Antibody Fv variants against a Lachnospiraceae helix-turn-helix regulator

The starting design was an antibody Fv modelled against a helix-turn-helix transcriptional regulator from Lachnospiraceae.

Target sequence: MCKGVKNKIISELDVFRALVEARISQNLTQKELAARTGIDQADISKLENGTRNPSLNLLKRLADGMGMVLRIEFVPKRK

Starting design: VH: QVQLQESGPGLVKPSETLSLTCTVSGFSVSSAWLHWVRQAPGKGLEWLGVITSSGSTEYNTPFTSRLTISVDTSKNQFSLKLSSVTAADTAVYYCARLLGGALDHWGQGTLVTVSS VL: EIVLTQSPDFQSVTPKEKVTITCRASQSIFFMLHWYQQKPDQSPKLLIKWAKKLESGIPSRFSGSGSGTDFTLTINSLEAEDAATYYCQQDDQNPLTFGQGTKLEIK

Modelled complex:
Amino acid sequence: MCKGVKNKIISELDVFRALVEARISQNLTQKELAARTGIDQADISKLENGTRNPSLNLLKRLADGMGMVLRIEFVPKRK
Amino acid sequence: QVQLQESGPGLVKPSETLSLTCTVSGFSVSSAWLHWVRQAPGKGLEWLGVITSSGSTEYNTPFTSRLTISVDTSKNQFSLKLSSVTAADTAVYYCARLLGGALDHWGQGTLVTVSS
Amino acid sequence: EIVLTQSPDFQSVTPKEKVTITCRASQSIFFMLHWYQQKPDQSPKLLIKWAKKLESGIPSRFSGSGSGTDFTLTINSLEAEDAATYYCQQDDQNPLTFGQGTKLEIK
């Protein structure tokens, strides 16, 4: 079990990391998410590798396929 | 089997509220995203809005002040209310389920005429 | 709002011929495009989702292709039952929008 953040690096989590983490948190492979959404596995792989930014609606459809709800928060910068 | 069925008055007077119910079977209204789409006679398809499985709603811009989409989980139904109607709101109204990113099942549609 | 422009608006074709319908988006919608068939006096029926994924139960003579702004629906050997109006629809940006429709008639 992780003990929280091992390296206290101030960074912005990008949408691509959030997508991978969300899929993995639901114990889904890229192939399984493809089956649920109908999106080609190759396109899911391209999205997760950061080759292009997904639209808000695409993120909503991916979240739905994962059994999740998309919530967006703006967080103050840490100093 | 997945089925959706629209019901409600076929005639509504101008300035009144158009009210429709979609009754679904073969799935729960809480498990899917549920859309309303309309089609004026001889015209194309116009998206009205959606209620998500979490209860959030999204409406097409011209309808944001007049449209309400709601769900009744105990009856396995969802509904549309469109206030202050005019003749321009005369159309066939469809309810539809979004699953897998597309509208995979549609009701038969119900014609609503707005007339004095 | 994303405008979808279909071509042609209308086409009269002979059975067994190949038909191609195009849909052009006013900006990139990636692969977020779906195709529906609407026969007279019926509700729309989903044919293809995500530009190219054939919906279960739809005959294999239907196929879709494209990404970005240019999309194509192909019917490889037209049958009489394919007389209908065909719509593309995008859900990349709200509001969800439909193309104006392409009406196919069979001789």

All structures and binding effects here were computed, not measured. Residues are numbered sequentially along each chain, not by an antibody scheme.

The light chain made most of the contact. In CDR-L1, Phe30 rested on target Arg52, Phe31 on target Ile39, Asp43 and Leu58, and Met32 on target Asn57 and Leu58. In CDR-L2, Trp50 covered the target's Gly38–Ile39 loop and hydrogen-bonded to its Thr37 backbone, while Lys52 paired with target Asp40. In CDR-L3, Asp91, Asp92 and Asn94 supplied hydrogen bonds to target Ser55 and Asn57, and Asp91 also formed a salt bridge with target Arg61. Heavy Trp33 lay across target Lys60, Arg61 and Asp64, heavy Glu58 paired with Lys60, and heavy Leu98 leaned on Arg61.

1. Predicted affinity for the light M32W variant went down sharply. The flexible CDR-L1 methionine had fitted against Asn57 and Leu58 on a target helix, but with tryptophan the Fv could not be placed reliably. The rigid double ring was probably too large for that space. The starting design remained the running best.

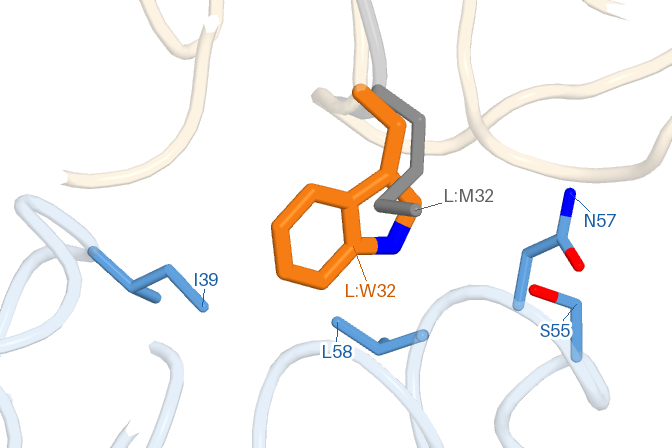
Light M32W laid onto the earlier pose, with the old side chain gray, the new one orange, and target Ile39, Ser55, Asn57 and Leu58 blue. Dashes in these pictures mark polar contacts in a single prediction; the text follows the consensus of the predictions, so the two can differ.

2. Heavy S53R seemed to enhance predicted affinity. The CDR-H2 serine had only grazed target Asp64, whereas arginine lay against it and formed a salt bridge. Its length and positive charge apparently suited an acidic group that serine could hardly reach. The mutation was carried forward.

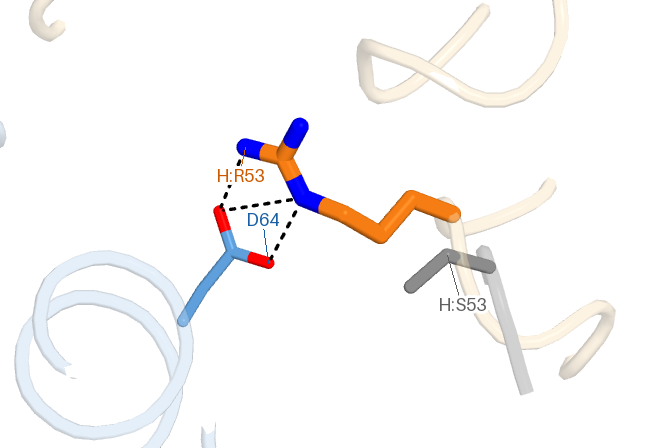
Heavy S53R with target Asp64.

3. The computed binding call for heavy L98T + heavy G100F was a loss. In CDR-H3, Thr98 gave up leucine's contact with target Arg61. Phe100 reached target Arg36, Asp64 and Gly65, where glycine had only skimmed Arg36 through Gly38. The added surface may not have repaid the lost contact, although the two effects could not be separated. Neither mutation was kept.

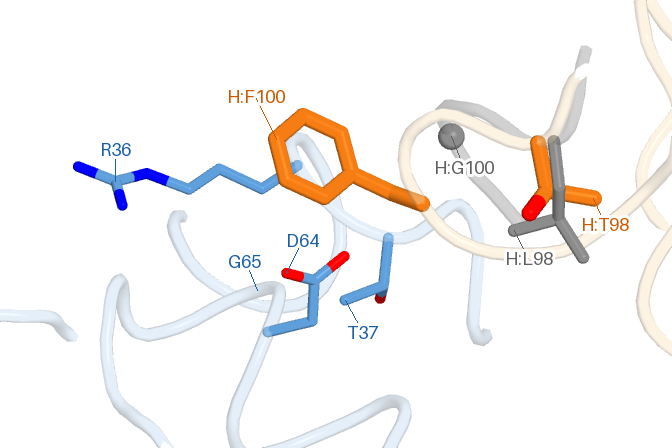
Heavy L98T + heavy G100F with target Arg36, Thr37, Asp64 and Gly65, the old binder laid onto the new pose.

4. The light S28W variant was predicted to bind about as well as the running best. The CDR-L1 serine had no stable partner, while tryptophan settled against target Arg52. Light Lys53 also met target Gly38, but heavy Trp33 lost its packing and hydrogen bond with target Asp64. These changes may have cancelled out, and the running best stood.

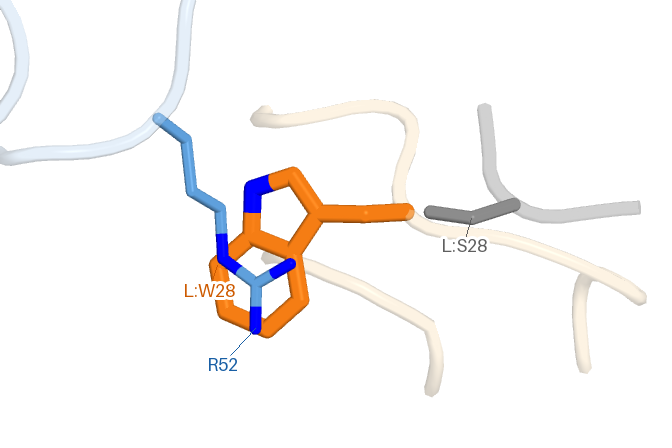
Light S28W with target Arg52.

5. With light K52Y + light D92L in place, the modelled Fv plausibly bound far worse. Light Lys52 had formed a salt bridge with target Asp40, and light Asp92 had held target Ser55 through both backbone and side chain. No dependable binding geometry emerged, perhaps because polar links to two target loops were weakened at once. Both mutations were dropped.

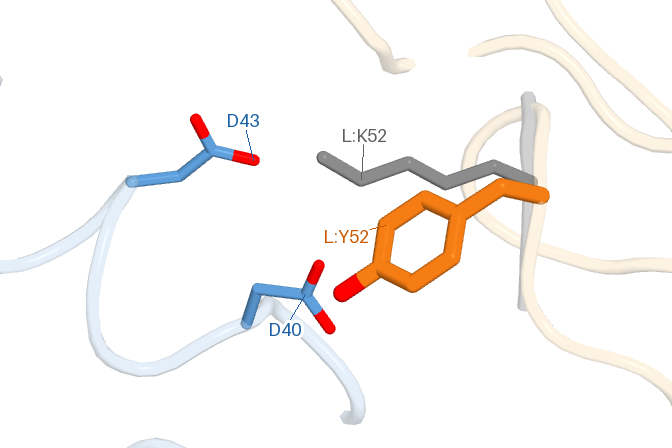
Light K52Y laid onto the earlier pose, with target Asp40 and Asp43.

6. Predicted affinity for the light F31D variant fell steeply. Phenylalanine had covered target Ile39 and Leu58 beside Asp43, and without it the modelled complex became uncertain. Aspartate likely left that hydrophobic patch uncovered while bringing two negative charges together. Light Phe31 stayed.

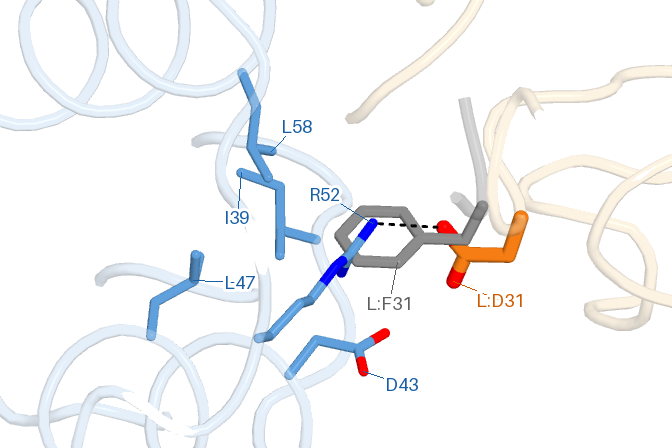
Light F31D with target Ile39, Asp43, Leu47, Arg52 and Leu58.

7. Heavy S54E + light D92P seemed to diminish predicted affinity greatly. Heavy Ser54 in CDR-H2 had only brushed target Val69, whereas light Asp92 had hydrogen-bonded to target Ser55. The variant found no convincing position on the target. Proline lacks aspartate's hydrogen-bonding side chain and may have distorted CDR-L3, but a new charge near valine could also have hurt. Neither was kept.

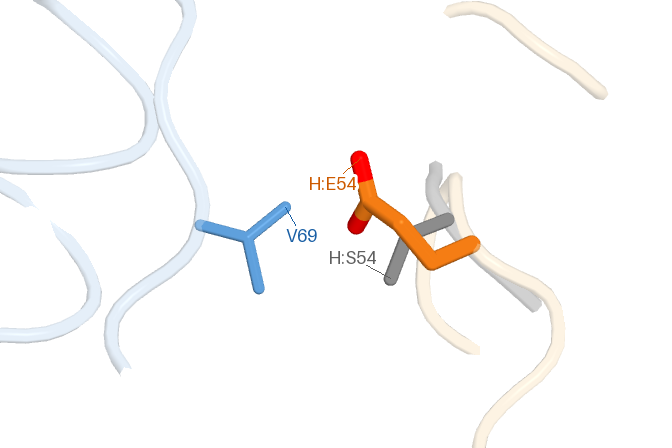
Heavy S54E laid onto the earlier pose, with target Val69.

8. The computed binding call for light F30T + light F31W was a large loss. The adjacent phenylalanines had together covered target Arg52, Ile39, Asp43 and Leu58, and their replacements gave no trustworthy contacts. Removing one ring while enlarging the other presumably spoiled the fit of CDR-L1. The running best was unchanged.

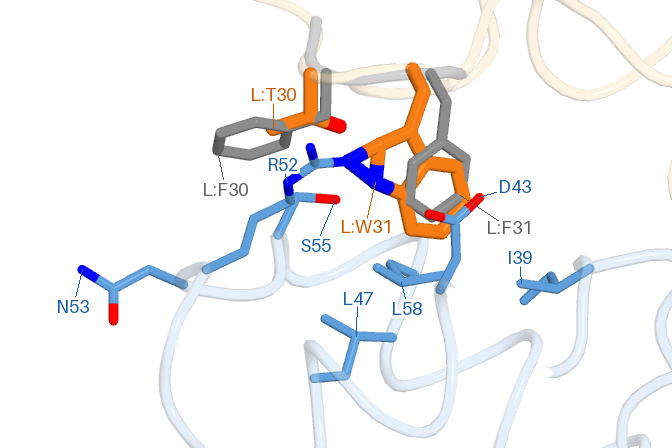
Light F30T + light F31W with target Ile39, Asp43, Leu47, Arg52, Asn53, Ser55 and Leu58.

9. The heavy L98E + light S28W variant was predicted to bind better. Heavy Glu98 replaced leucine's nonpolar contact with a salt bridge to target Arg61, and light Phe31 now reached target Leu47. As in step 4, light Trp28 met target Arg52, light Lys53 met target Gly38, and heavy Trp33 let go of target Asp64. Since light S28W alone had made little difference, the gain probably came from glutamate complementing the arginine's charge. Both mutations entered the running best.

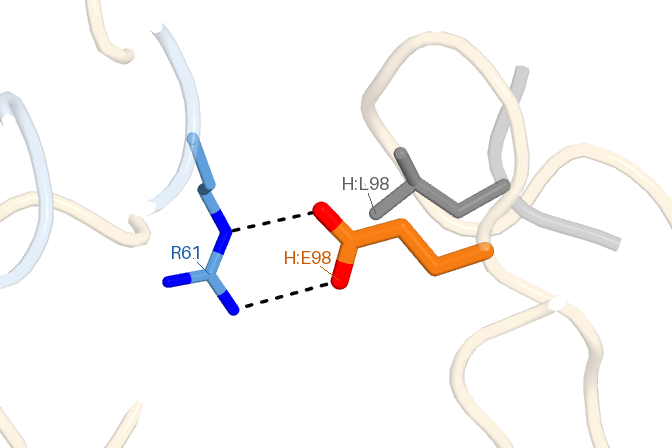
Heavy L98E with target Arg61.

10. With light W50T + light D91Q in place, the Fv was expected to bind far worse. Light Trp50 had covered target Gly38 and Ile39, and light Asp91 had engaged target Asn57 and Arg61. The variant's placement was unresolved. Threonine may have been too small to cover the loop, and neutral glutamine could not preserve the Arg61 salt bridge. The pair was set aside.

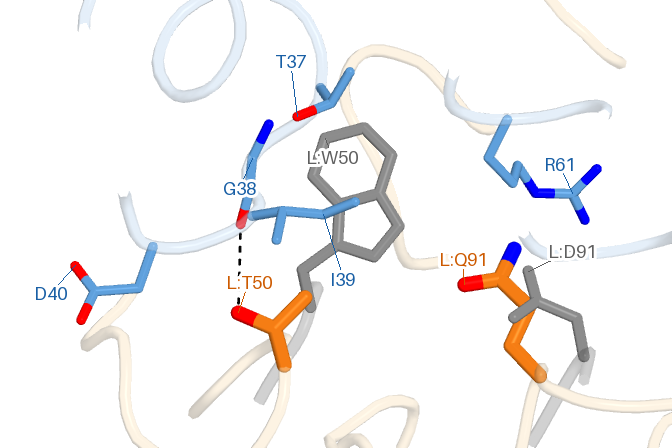
Light W50T + light D91Q with target Thr37, Gly38, Ile39, Asp40 and Arg61.

11. Predicted affinity for the heavy G100L + light F31Y variant dropped sharply. Heavy Gly100 had sat at the edge of target Thr37, and light Phe31 among target Ile39, Asp43, Leu47 and Leu58. No reliable complex resulted. Leucine might have strained CDR-H3, or the tyrosine hydroxyl might have fitted poorly in a largely nonpolar patch. Neither mutation went forward.

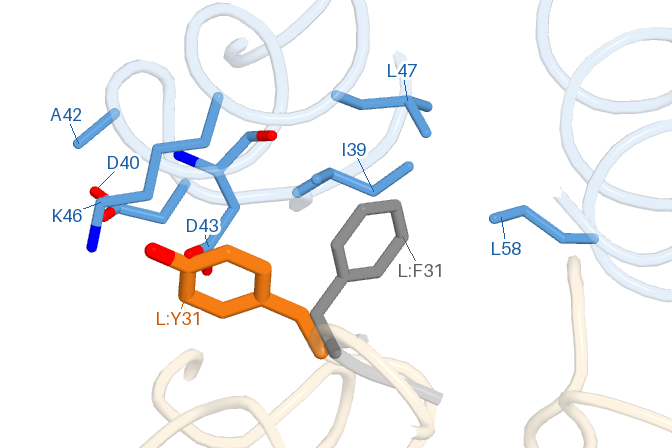
Light F31Y laid onto the earlier pose, with target Ile39, Asp40, Ala42, Asp43, Lys46, Leu47 and Leu58.

12. Heavy R53H seemed to diminish computed affinity severely. Arginine had supplied the salt bridge to target Asp64, and with histidine the Fv had no well-defined position. Being shorter and mostly neutral, histidine probably could not sustain that pairing, in keeping with step 2. Heavy Arg53 was retained.

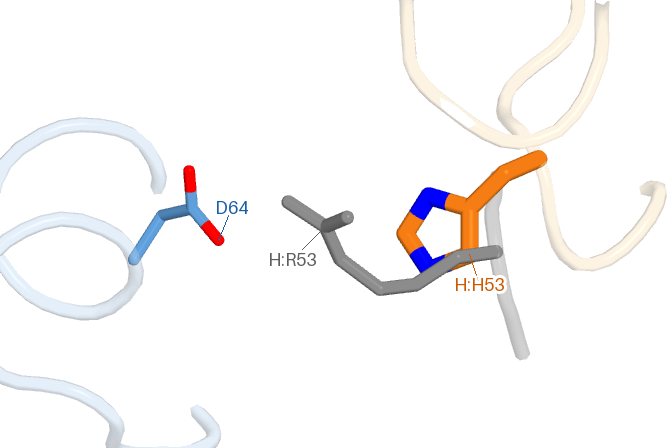
Heavy R53H with target Asp64.

13. The computed binding call for heavy W33D + light W50H was a gain. Light His50 still covered target Gly38 and Ile39, added hydrogen bonds to the Thr37 and Gly38 backbones, and both touched and hydrogen-bonded to Arg61. In CDR-H1, heavy Asp33 lost tryptophan's contact with that arginine and found no lasting partner. Light Met32 and Asp92 gained contacts with target Asn57, while heavy Glu58 lost its bridge to target Lys60 and light Asp91 lost its packing, though not its bridge, with Arg61. The smaller, more polar ring plausibly suited the loop's backbone, but neither mutation was tested alone. This variant became the running best.

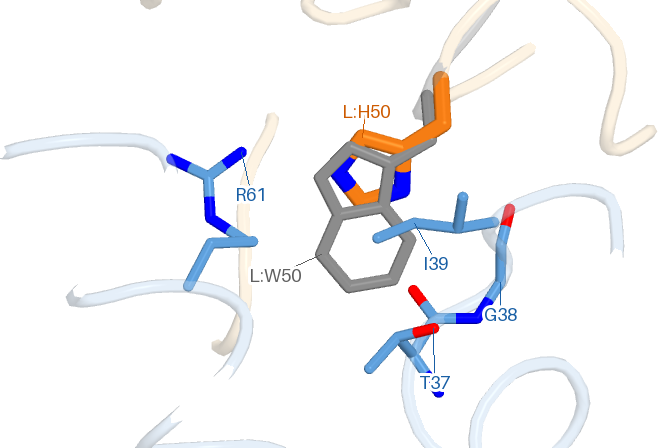
Light W50H with target Thr37, Gly38, Ile39 and Arg61.

14. The light M32E + light D91N variant was predicted to bind far worse. Light Glu32 stayed against target Leu58 and formed a salt bridge with Arg61, but lost methionine's contact with Asn57. Light Asn91 gave up aspartate's Arg61 bridge and Asn57 hydrogen bond, making only a backbone hydrogen bond to Arg61. Light His50 also lost its hold on Arg61 and its hydrogen bond to Gly38. Moving the negative charge apparently disrupted the surrounding network, and the pair was discarded.

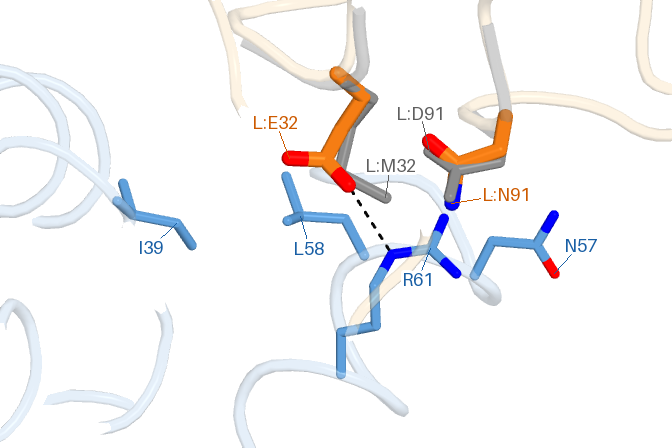
Light M32E + light D91N with target Ile39, Asn57, Leu58 and Arg61.

15. With heavy E98D + light M32Y in place, the modelled Fv plausibly bound much worse. Heavy Glu98 had paired with target Arg61, and light Met32 had nestled against target Asn57, Leu58 and Arg61. The new complex was too uncertain to interpret. Aspartate may have fallen short of the arginine, or tyrosine may have crowded the helix, as suspected for tryptophan in step 1. Neither was kept.

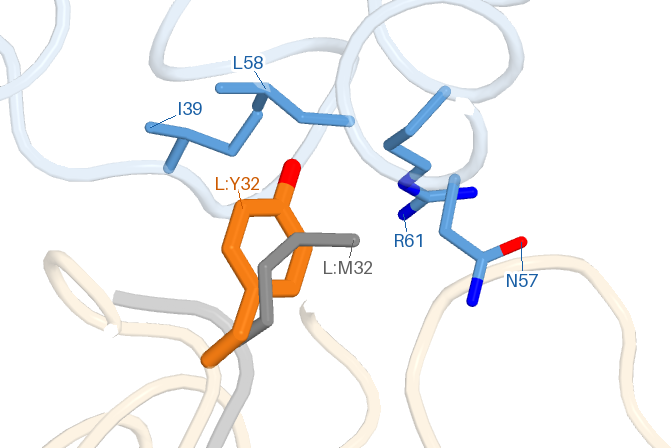
Light M32Y with target Ile39, Asn57, Leu58 and Arg61.

The best design overall came from step 13 and carried heavy W33D + S53R + L98E and light S28W + W50H. It was predicted to bind far better than the starting design, with a confidently modelled interface.

Final design: VH: QVQLQESGPGLVKPSETLSLTCTVSGFSVSSADLHWVRQAPGKGLEWLGVITRSGSTEYNTPFTSRLTISVDTSKNQFSLKLSSVTAADTAVYYCARELGGALDHWGQGTLVTVSS VL: EIVLTQSPDFQSVTPKEKVTITCRASQWIFFMLHWYQQKPDQSPKLLIKHAKKLESGIPSRFSGSGSGTDFTLTINSLEAEDAATYYCQQDDQNPLTFGQGTKLEIK

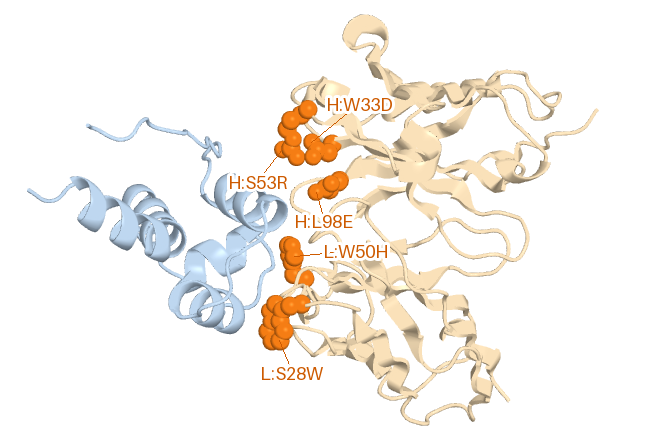
The whole final complex, with the target pale blue, the binder pale orange, and side chains that differ from the start as orange spheres.

Against this target, the predictions favored a closely fitted hydrophobic center surrounded by matched charges. Light Phe30, Phe31 and Met32 formed that center over target Ile39, Leu47, Pro54 and Leu58. Target Arg61 was best served by acids at heavy Glu98 and light Asp91, target Asp64 by the long, positive heavy Arg53, and target Asp40 and Asp43 by light Lys52. A compact polar ring at light 50, tested only alongside heavy Asp33, engaged the target's Thr37–Gly38 backbone, while light Asp92 and Asn94 hydrogen-bonded to target Ser55 and Asn57. Light Trp28 added contact but little predicted benefit by itself.

The predictions argued most directly against tryptophan at light 32, an acid at light 31 and histidine at heavy 53. With less certainty, because the mutations came in pairs, they also disfavored enlarging light Phe31 or heavy Gly100, shortening heavy Glu98, putting threonine in place of the rings at light 30 or 50, and removing the charges at light 52, 91 or 92.